# A nanobody against a cupin protein: side chains and their consequences

How can one binder suit a surface that mixes proline-rich loops, aromatic rings and charges of both signs? Prolines invite nonpolar packing, while charged side chains and exposed backbone need polar partners or access to water. Such a site is presented by the target here, a Kineococcus (S)-ureidoglycine aminohydrolase cupin domain-containing protein, or possibly one domain of it.

Target sequence: MSWYAGNADLDGADDGGWFFGRFMAGRVPALTSDEVEVKWARLAPGSRDDRWSGPEPQTSLVVLVSGSQRLVFREGEAHLCRPGDYVVWFPGDEHTWQSSETEETTTITVRWPSAVE

Starting nanobody sequence: QVQLQESGGGLVQAGGSLRLSCAASGTISSISVMGWYRQAPGKERELVASILGTRYTYYADSVKGRFTISRDNAKNTVYLQMNSLKPEDTAVYYCAVKQRSLIGGPSDDLYWGQGTQVTVSS

Co-folded model of the target and the binder:
Amino acid sequence: MSWYAGNADLDGADDGGWFFGRFMAGRVPALTSDEVEVKWARLAPGSRDDRWSGPEPQTSLVVLVSGSQRLVFREGEAHLCRPGDYVVWFPGDEHTWQSSETEETTTITVRWPSAVE
Amino acid sequence: QVQLQESGGGLVQAGGSLRLSCAASGTISSISVMGWYRQAPGKERELVASILGTRYTYYADSVKGRFTISRDNAKNTVYLQMNSLKPEDTAVYYCAVKQRSLIGGPSDDLYWGQGTQVTVSS
Repeated sequence: MSWYAGNADLDGADDGGWFFGRFMAGRVPALTSDEVEVKWARLAPGSRDDRWSGPEPQTSLVVLVSGSQRLVFREGEAHLCRPGDYVVWFPGDEHTWQSSETEETTTITVRWPSAVE
Repeated sequence: QVQLQESGGGLVQAGGSLRLSCAASGTISSISVMGWYRQAPGKERELVASILGTRYTYYADSVKGRFTISRDNAKNTVYLQMNSLKPEDTAVYYCAVKQRSLIGGPSDDLYWGQGTQVTVSS
């Protein structure tokens, strides 16, 4: 079988919205990859993480689907306000984030690699 | 719950070597990220090195070629081999682990050790 279709809310439920990547090995072959991992996040109003992000050796891209999100980096911030707004960051770019206080925020995050082996 | 315990810090002369170890207790994915930060007095904490799984690494420019991160998944332990140490490497070194939430929360799980002092004398 060469193609596969599904729903990210269902397929990511056990992994905090992560539905594609190496962690899917042994569960869903079509969603398994060492090269990239993908997260679909639906964030309740007022969701935030005020902790500086940890030791990521990966490159990350987040794209806003709906709602809004602010990402705060050591040197500045990005404010994602409308569908299609995005930010990319690299190893060592620690950040915090806050989503809309008034509505649900939906984002897609792509991070690479998912594993090396 | 993950708890992290650093060891291997101490006093060393410039040009010397130390090997830091950080053992993790609890459930850790073999494809998680483990890493080392350091913080000198009066300075912000900085990422020194990190490793995804056992082979994908990142190093800060200030330590490239001198420090090597490695990981033993069977022991849930990350190491930092520090060679050619300089007085500027003096800091408290912290171990960190980051992984996808095992209970399905919206943020990755992030754990910190309590730190180990490294002092490099001139």

All structures and changes in binding came from a computational model that scored predicted interfaces, and none was measured. Residues are numbered sequentially along each chain, without an antibody numbering scheme.

At the start, the nanobody's framework and all three complementarity-determining regions (CDRs) gathered around the target's G54–P57 loop, with CDR3 also reaching target W18, F23 and several charged residues. Each candidate carried mutations in the nanobody and was compared with the running best, initially this starting design.

## 1. G35V

Binder G35, in CDR1, only grazed target P55. Replacing it with valine was predicted to destabilize the complex severely. No reliable pose emerged, so there were no new contacts to inspect. Glycine has no side chain, and a branched replacement may have crowded the space beside the proline.

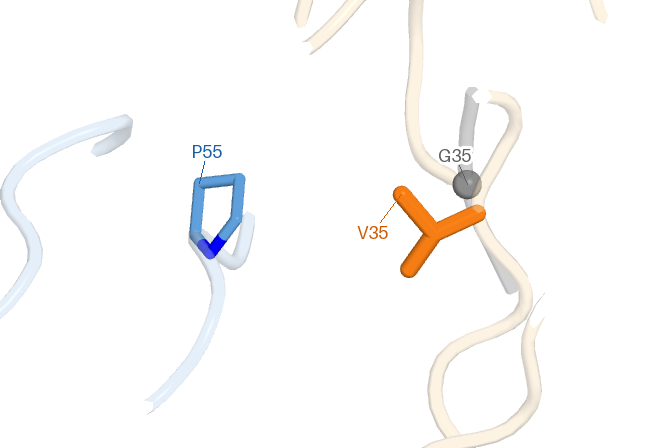
G35V near target P55, with the old side chain in gray, the new one in orange and target residues in blue. Throughout, dashed lines are the polar contacts of just the one model drawn; some don't hold up in repeat predictions, and the text doesn't count them.

## 2. K98H

In CDR3, binder K98 packed against target P55 and E56 and formed a salt bridge with E56, despite lying near the positive target R111. With histidine, predicted binding was far weaker, and the model could not place the nanobody confidently. Shorter and mostly neutral, histidine probably could not maintain the salt bridge.

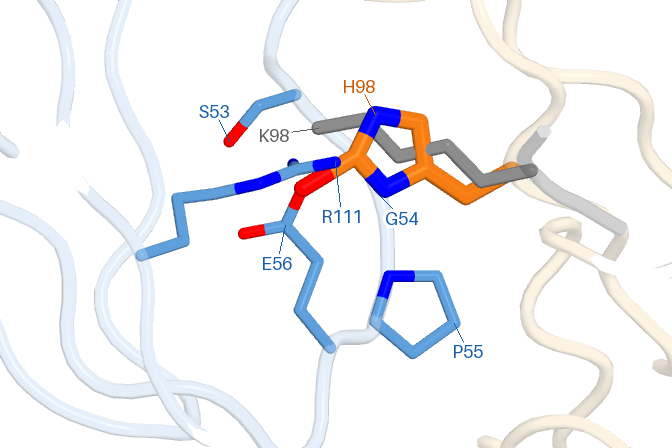
K98H beside target S53 through E56 and R111.

## 3. G35R

This mutation put a long, charged arginine in place of the binder glycine that brushed target P55. The candidate was expected to be a much weaker binder and had no trustworthy pose. Since valine and arginine differ so much chemically, their shared result suggested a shortage of room.

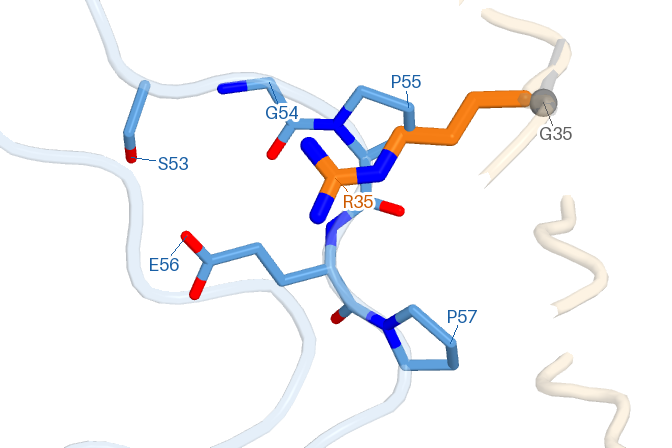
G35R laid onto the earlier design's pose, alongside target S53 through P57.

## 4. R100S and D108T

Two CDR3 charges were removed together. Binder R100 had packed on target W18 and F23 and paired with target E37, though close to target R111. Binder D108 had formed a salt bridge with R111 and a backbone hydrogen bond to target R51, while sitting near target E56.

The candidate was far inferior by the score, and its pose was uncertain. Losing the salt bridges plausibly outweighed any relief from nearby like charges, but neither mutation could be blamed individually.

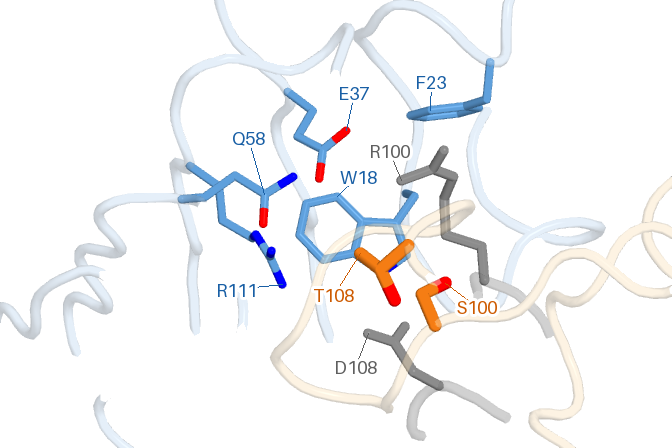
R100S and D108T with target W18, F23, E37, Q58 and R111.

## 5. K98Y

Tyrosine replaced the binder lysine that lay against target P55 and paired with target E56. The mutation was predicted to diminish binding greatly, and no dependable pose was found. Like histidine, tyrosine offers a ring in place of a flexible chain with a positive tip, so the acid probably lost its partner again.

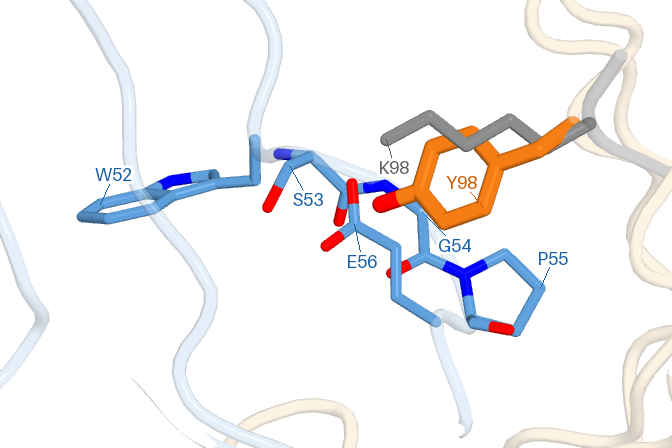
K98Y overlaid on the earlier design's pose, near target W52 through E56.

## 6. M34E and Y56W

Binder M34, in CDR1, had no lasting target contact, whereas binder Y56, in CDR2, rested on target P57, P113 and V116. Predicted binding fell sharply with the two mutations, and the pose was unresolved. The residue corresponding to M34 usually points into a nanobody's core, where a charge would be costly, though the larger ring could also have contributed.

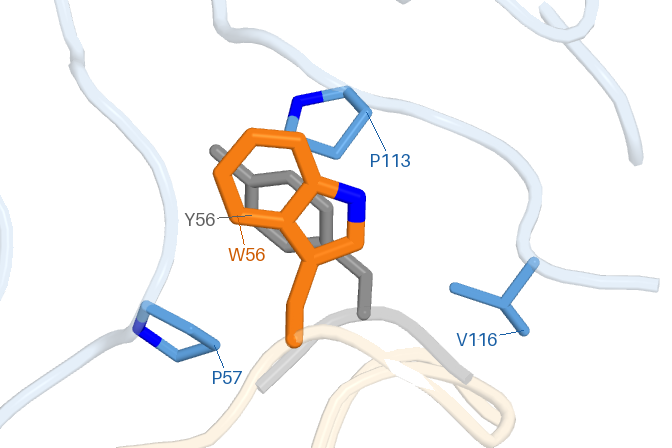
Y56W with target P57, P113 and V116.

## 7. R55K

Binder R55, in CDR2, lightly touched V116 and E117 at the target's C-terminus. With lysine, predicted binding was essentially unchanged, and the running best stayed. The lysine packed on E117 and hydrogen-bonded to its backbone. Either long, positive side chain seemed to suit this acidic chain end.

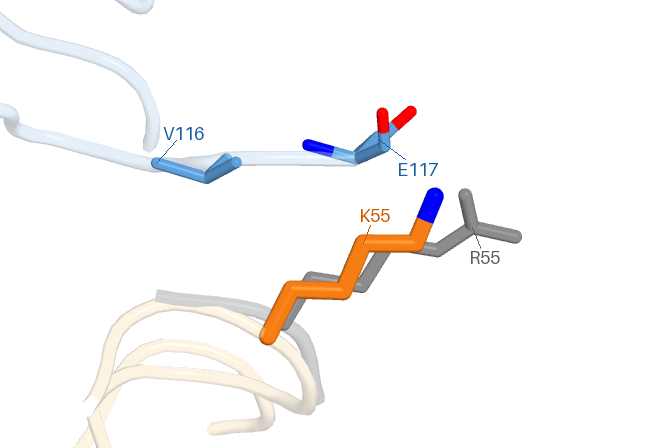
R55K beside target V116 and E117.

## 8. P106G

Binder P106, in CDR3, made a hydrogen bond through its backbone to target K39. Changing it to glycine was predicted to boost binding, and this candidate became the running best.

The glycine itself only skimmed target K39, L43 and W97. Nearby, however, binder L102 gained a backbone-to-backbone hydrogen bond with target G16, and binder S107 gained a hydrogen bond to W97, while binder D108 lost its bond to target R51. Removing proline's constraint probably let the loop settle into a better fit.

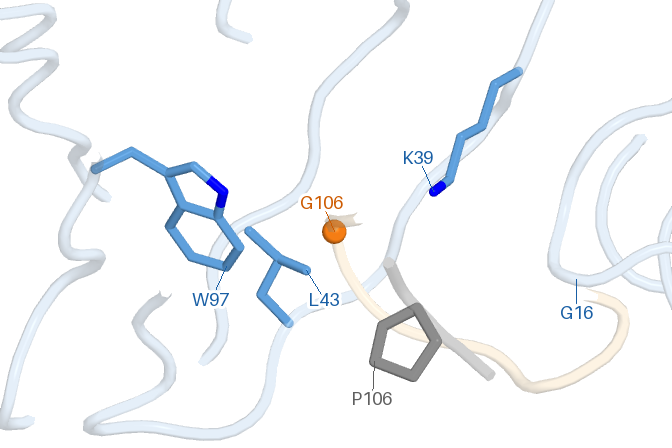
P106G among target G16, K39, L43 and W97.

## 9. R100F

In the P106G design, binder R100 still lay on target W18 and F23 and paired with target E37. Phenylalanine here was expected to make a much weaker binder. Its ring packed on target D15, W18 and F23, but the salt bridge vanished, and binder Y37 lost its hydrogen bond to target E94. Aromatic packing apparently could not replace the charge, a reading also consistent with the earlier serine candidate.

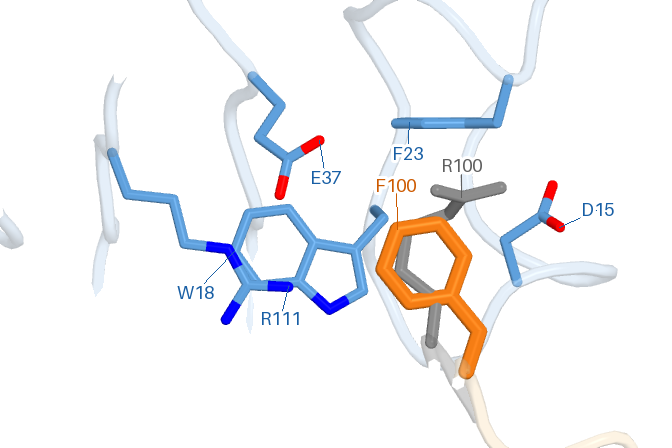
R100F with target D15, W18, F23, E37 and R111.

## 10. I103L and G105L

Within CDR3, binder I103 grazed target G16, and the backbone of binder G105 hydrogen-bonded to target K39. Leucine at both positions was predicted to destabilize the complex greatly. L103 made no persistent contact, L105 only brushed target G16 and L43, and the bonds to K39 and G16 disappeared. The loop may have needed glycine's freedom, although that mutation was not tested alone.

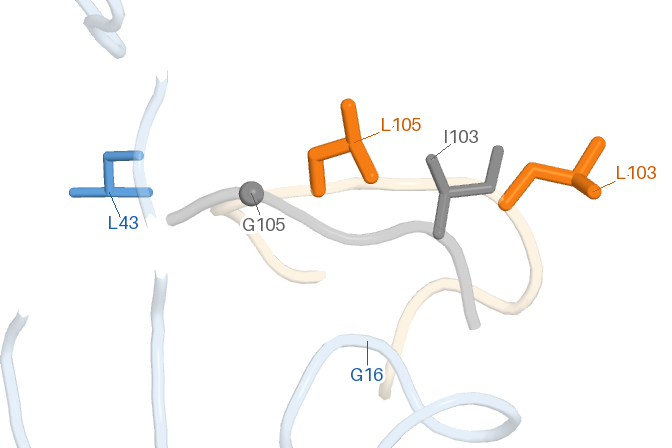
G105L and I103L near target G16 and L43.

## 11. S32A and T54S

Neither binder S32 in CDR1 nor binder T54 in CDR2 touched the target consistently. With both trimmed, the candidate was inferior by the score. A32 stayed clear of the target, S54 just reached target E117, and binder L102 lost its backbone bond to target G16. The contacts did not explain how these small changes affected CDR3.

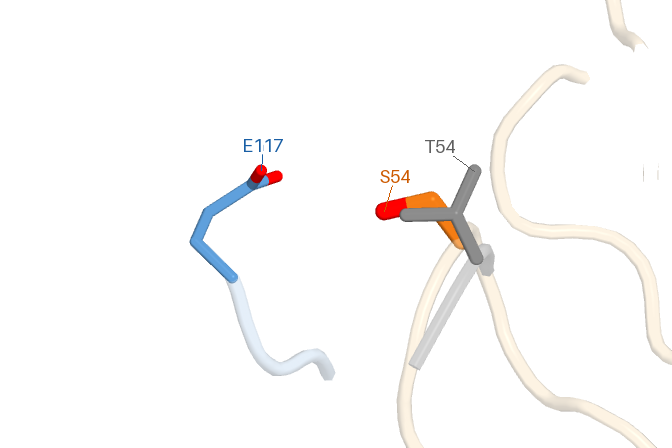
T54S near target E117.

## 12. S50D and Y56M

These CDR2 mutations altered binder S50, which packed on target P57, and binder Y56, which covered target P57, P113 and V116. Predicted binding was far weaker, with no convincing pose. Burying an acid against proline, close to target E56, could have been costly, as could surrendering the flat aromatic ring.

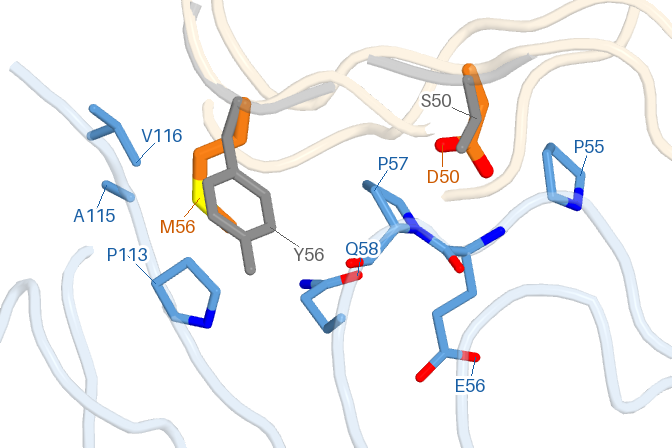
Y56M and S50D placed on the earlier design's pose, with target P55 through Q58, P113, A115 and V116.

## 13. R55H

In the running best, binder R55 packed against target E117. Histidine in its place was predicted to diminish binding, and it made only glancing contact with target V116 and E117. Given that lysine had been tolerated, the position probably favored reach and positive charge.

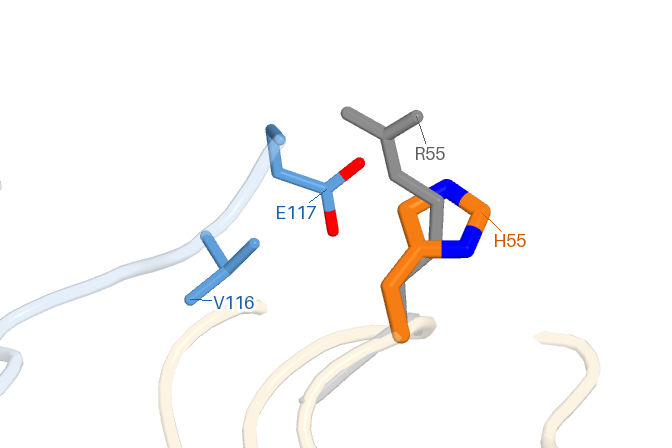
R55H next to target V116 and E117.

## 14. I103V and S107I

Binder I103 lightly touched target G16, while binder S107 packed on target D49 and hydrogen-bonded to both D49 and W97. The candidate with valine and isoleucine was expected to be a weaker binder. V103 had no stable contact, and I107 kept the packing but lost the hydrogen bonds. The missing hydroxyl was a plausible cause, though the valine's share remained unknown.

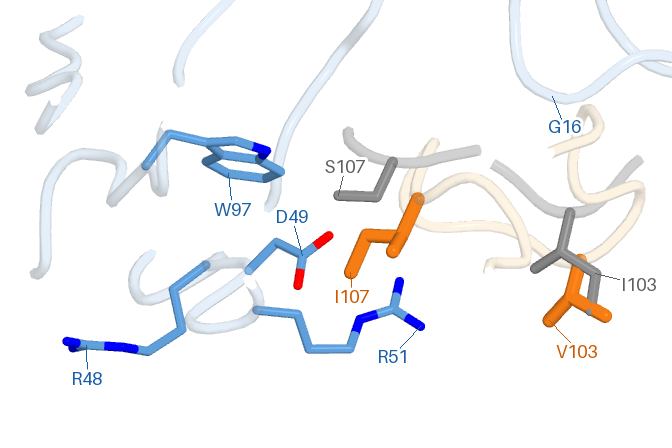
S107I and I103V with target G16, R48, D49, R51 and W97.

## 15. G104D and L110M

In CDR3, binder G104 brushed target G16, and binder L110 packed on target G54. Together the mutations were predicted to diminish binding severely. D104 still only grazed G16, M110 packed on target P55 instead, and binder Y37 lost its hydrogen bonds to target G54 and E94. The methionine may have disturbed that framework contact, or the aspartate may have been repelled by target D14 and D15.

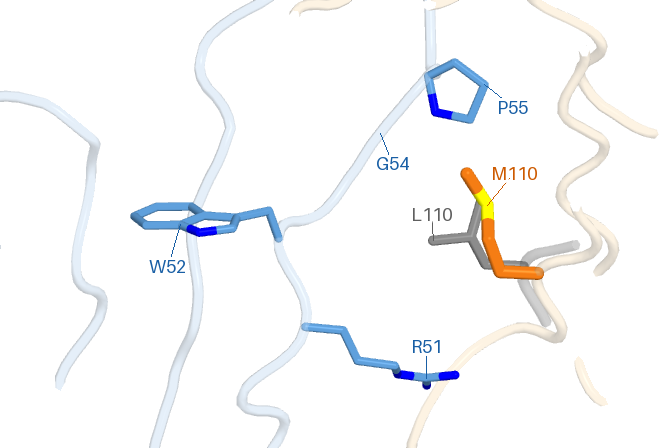
L110M beside target R51, W52, G54 and P55.

## 16. I31L and A96Y

Binder I31, in CDR1, packed on R22 and F23 in a target helix, and binder A96, at the base of CDR3, packed on target P55. The pair of mutations was predicted to stabilize the complex, and the candidate became the running best, retaining P106G.

L31 kept the same partners, while Y96 both packed on P55 and hydrogen-bonded to its backbone. Binder K98 gained a hydrogen bond to the backbone of target G54 as binder Y37 lost its own. Tyrosine's ring and hydroxyl plausibly suited this proline loop, but neither mutation was tested separately.

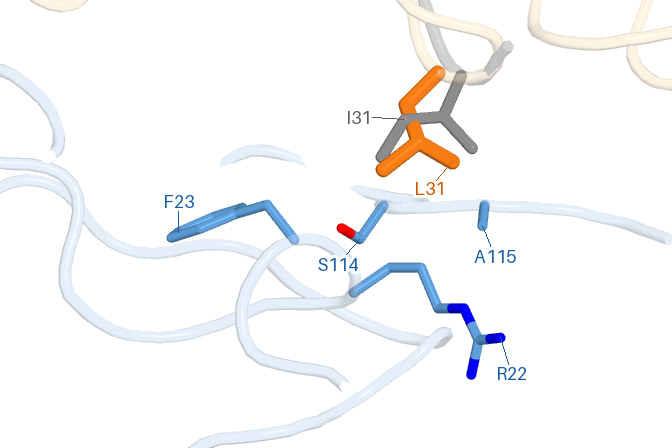
I31L with target R22, F23, S114 and A115.

## 17. R55Y and Y56W

Binder R55 now packed on target E117 and hydrogen-bonded to its backbone, while binder Y56 still covered target P57, P113 and V116. After both mutations, predicted binding was weaker. Y55 packed on V116 and E117 without the hydrogen bond, and W56 kept the old packing and added a bond to the backbone of P57. Lost positive charge would fit the R55H result, although tryptophan may have shared the cost.

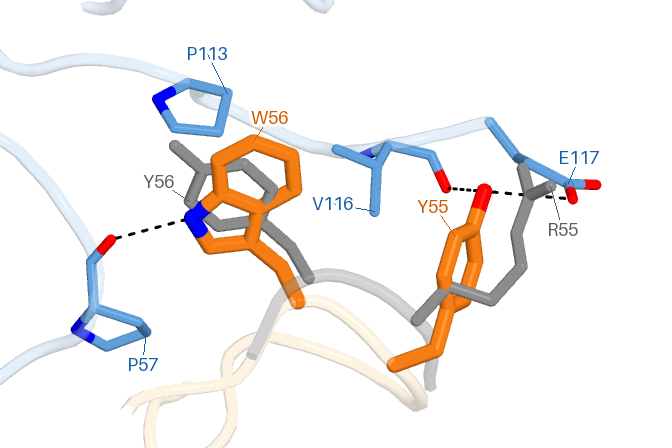
Y56W and R55Y against target P57, P113, V116 and E117.

## 18. Y56R

Arginine replaced the binder tyrosine lying on target P57, P113 and V116. This candidate was inferior by the score, even though R56 retained those partners and hydrogen-bonded to the backbone of P57. Tyrosine's shape perhaps fitted this nonpolar patch especially well, and the extra bond may not have repaid the cost of partly burying a charge.

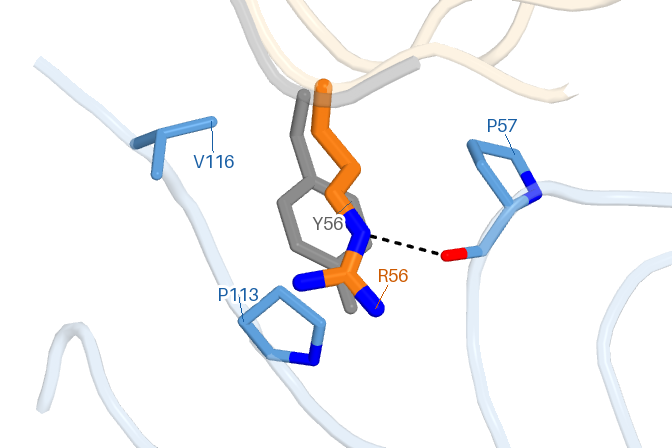
Y56R with target P57, P113 and V116.

## What this target wants from a binder

The overall best was candidate 16, carrying I31L, A96Y and P106G. It was expected to be a much stronger binder than the starting design, and its interface was modelled with confidence.

Final nanobody sequence: QVQLQESGGGLVQAGGSLRLSCAASGTISSLSVMGWYRQAPGKERELVASILGTRYTYYADSVKGRFTISRDNAKNTVYLQMNSLKPEDTAVYYCYVKQRSLIGGGSDDLYWGQGTQVTVSS

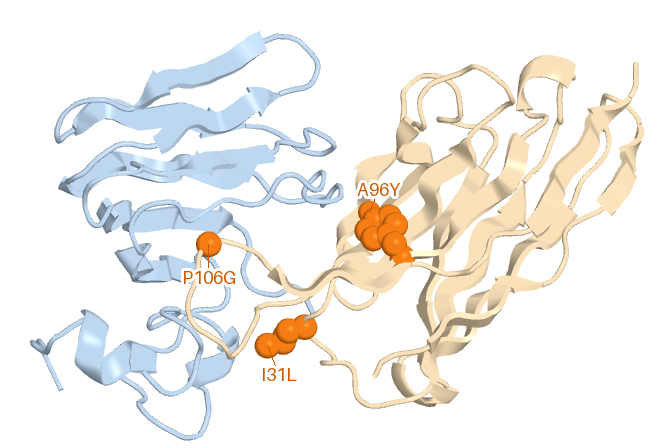
The final complex, with the target in pale blue, the binder in pale orange and side chains that differ from the start as orange spheres.

The predictions favored aromatic packing around the target's prolines. Binder Y37 and Y96 met target P55, binder Y56 and Y58 met target P57, and every candidate that replaced Y56 scored lower. Nonpolar binder L31 and L110 covered the target helix and G54, respectively, while binder position 35 was best left as glycine.

They also favored long, positive side chains facing the target's acids: binder K98 at target E56, binder R100 at target E37, and arginine or lysine at binder position 55 beside target E117. Binder D108 supplied the opposite charge for target R111. In CDR3, glycine was preferred to proline at position 106, and, on less direct evidence, it seemed wise to keep G104, G105 and the hydroxyl of S107.

The changes to avoid, according to the predictions, were bulk at binder position 35, rings in place of those positive side chains, and probably acids at binder positions 34 and 50. An added hydrogen bond did not by itself ensure stronger predicted binding, so each side chain had to match its patch in both shape and charge.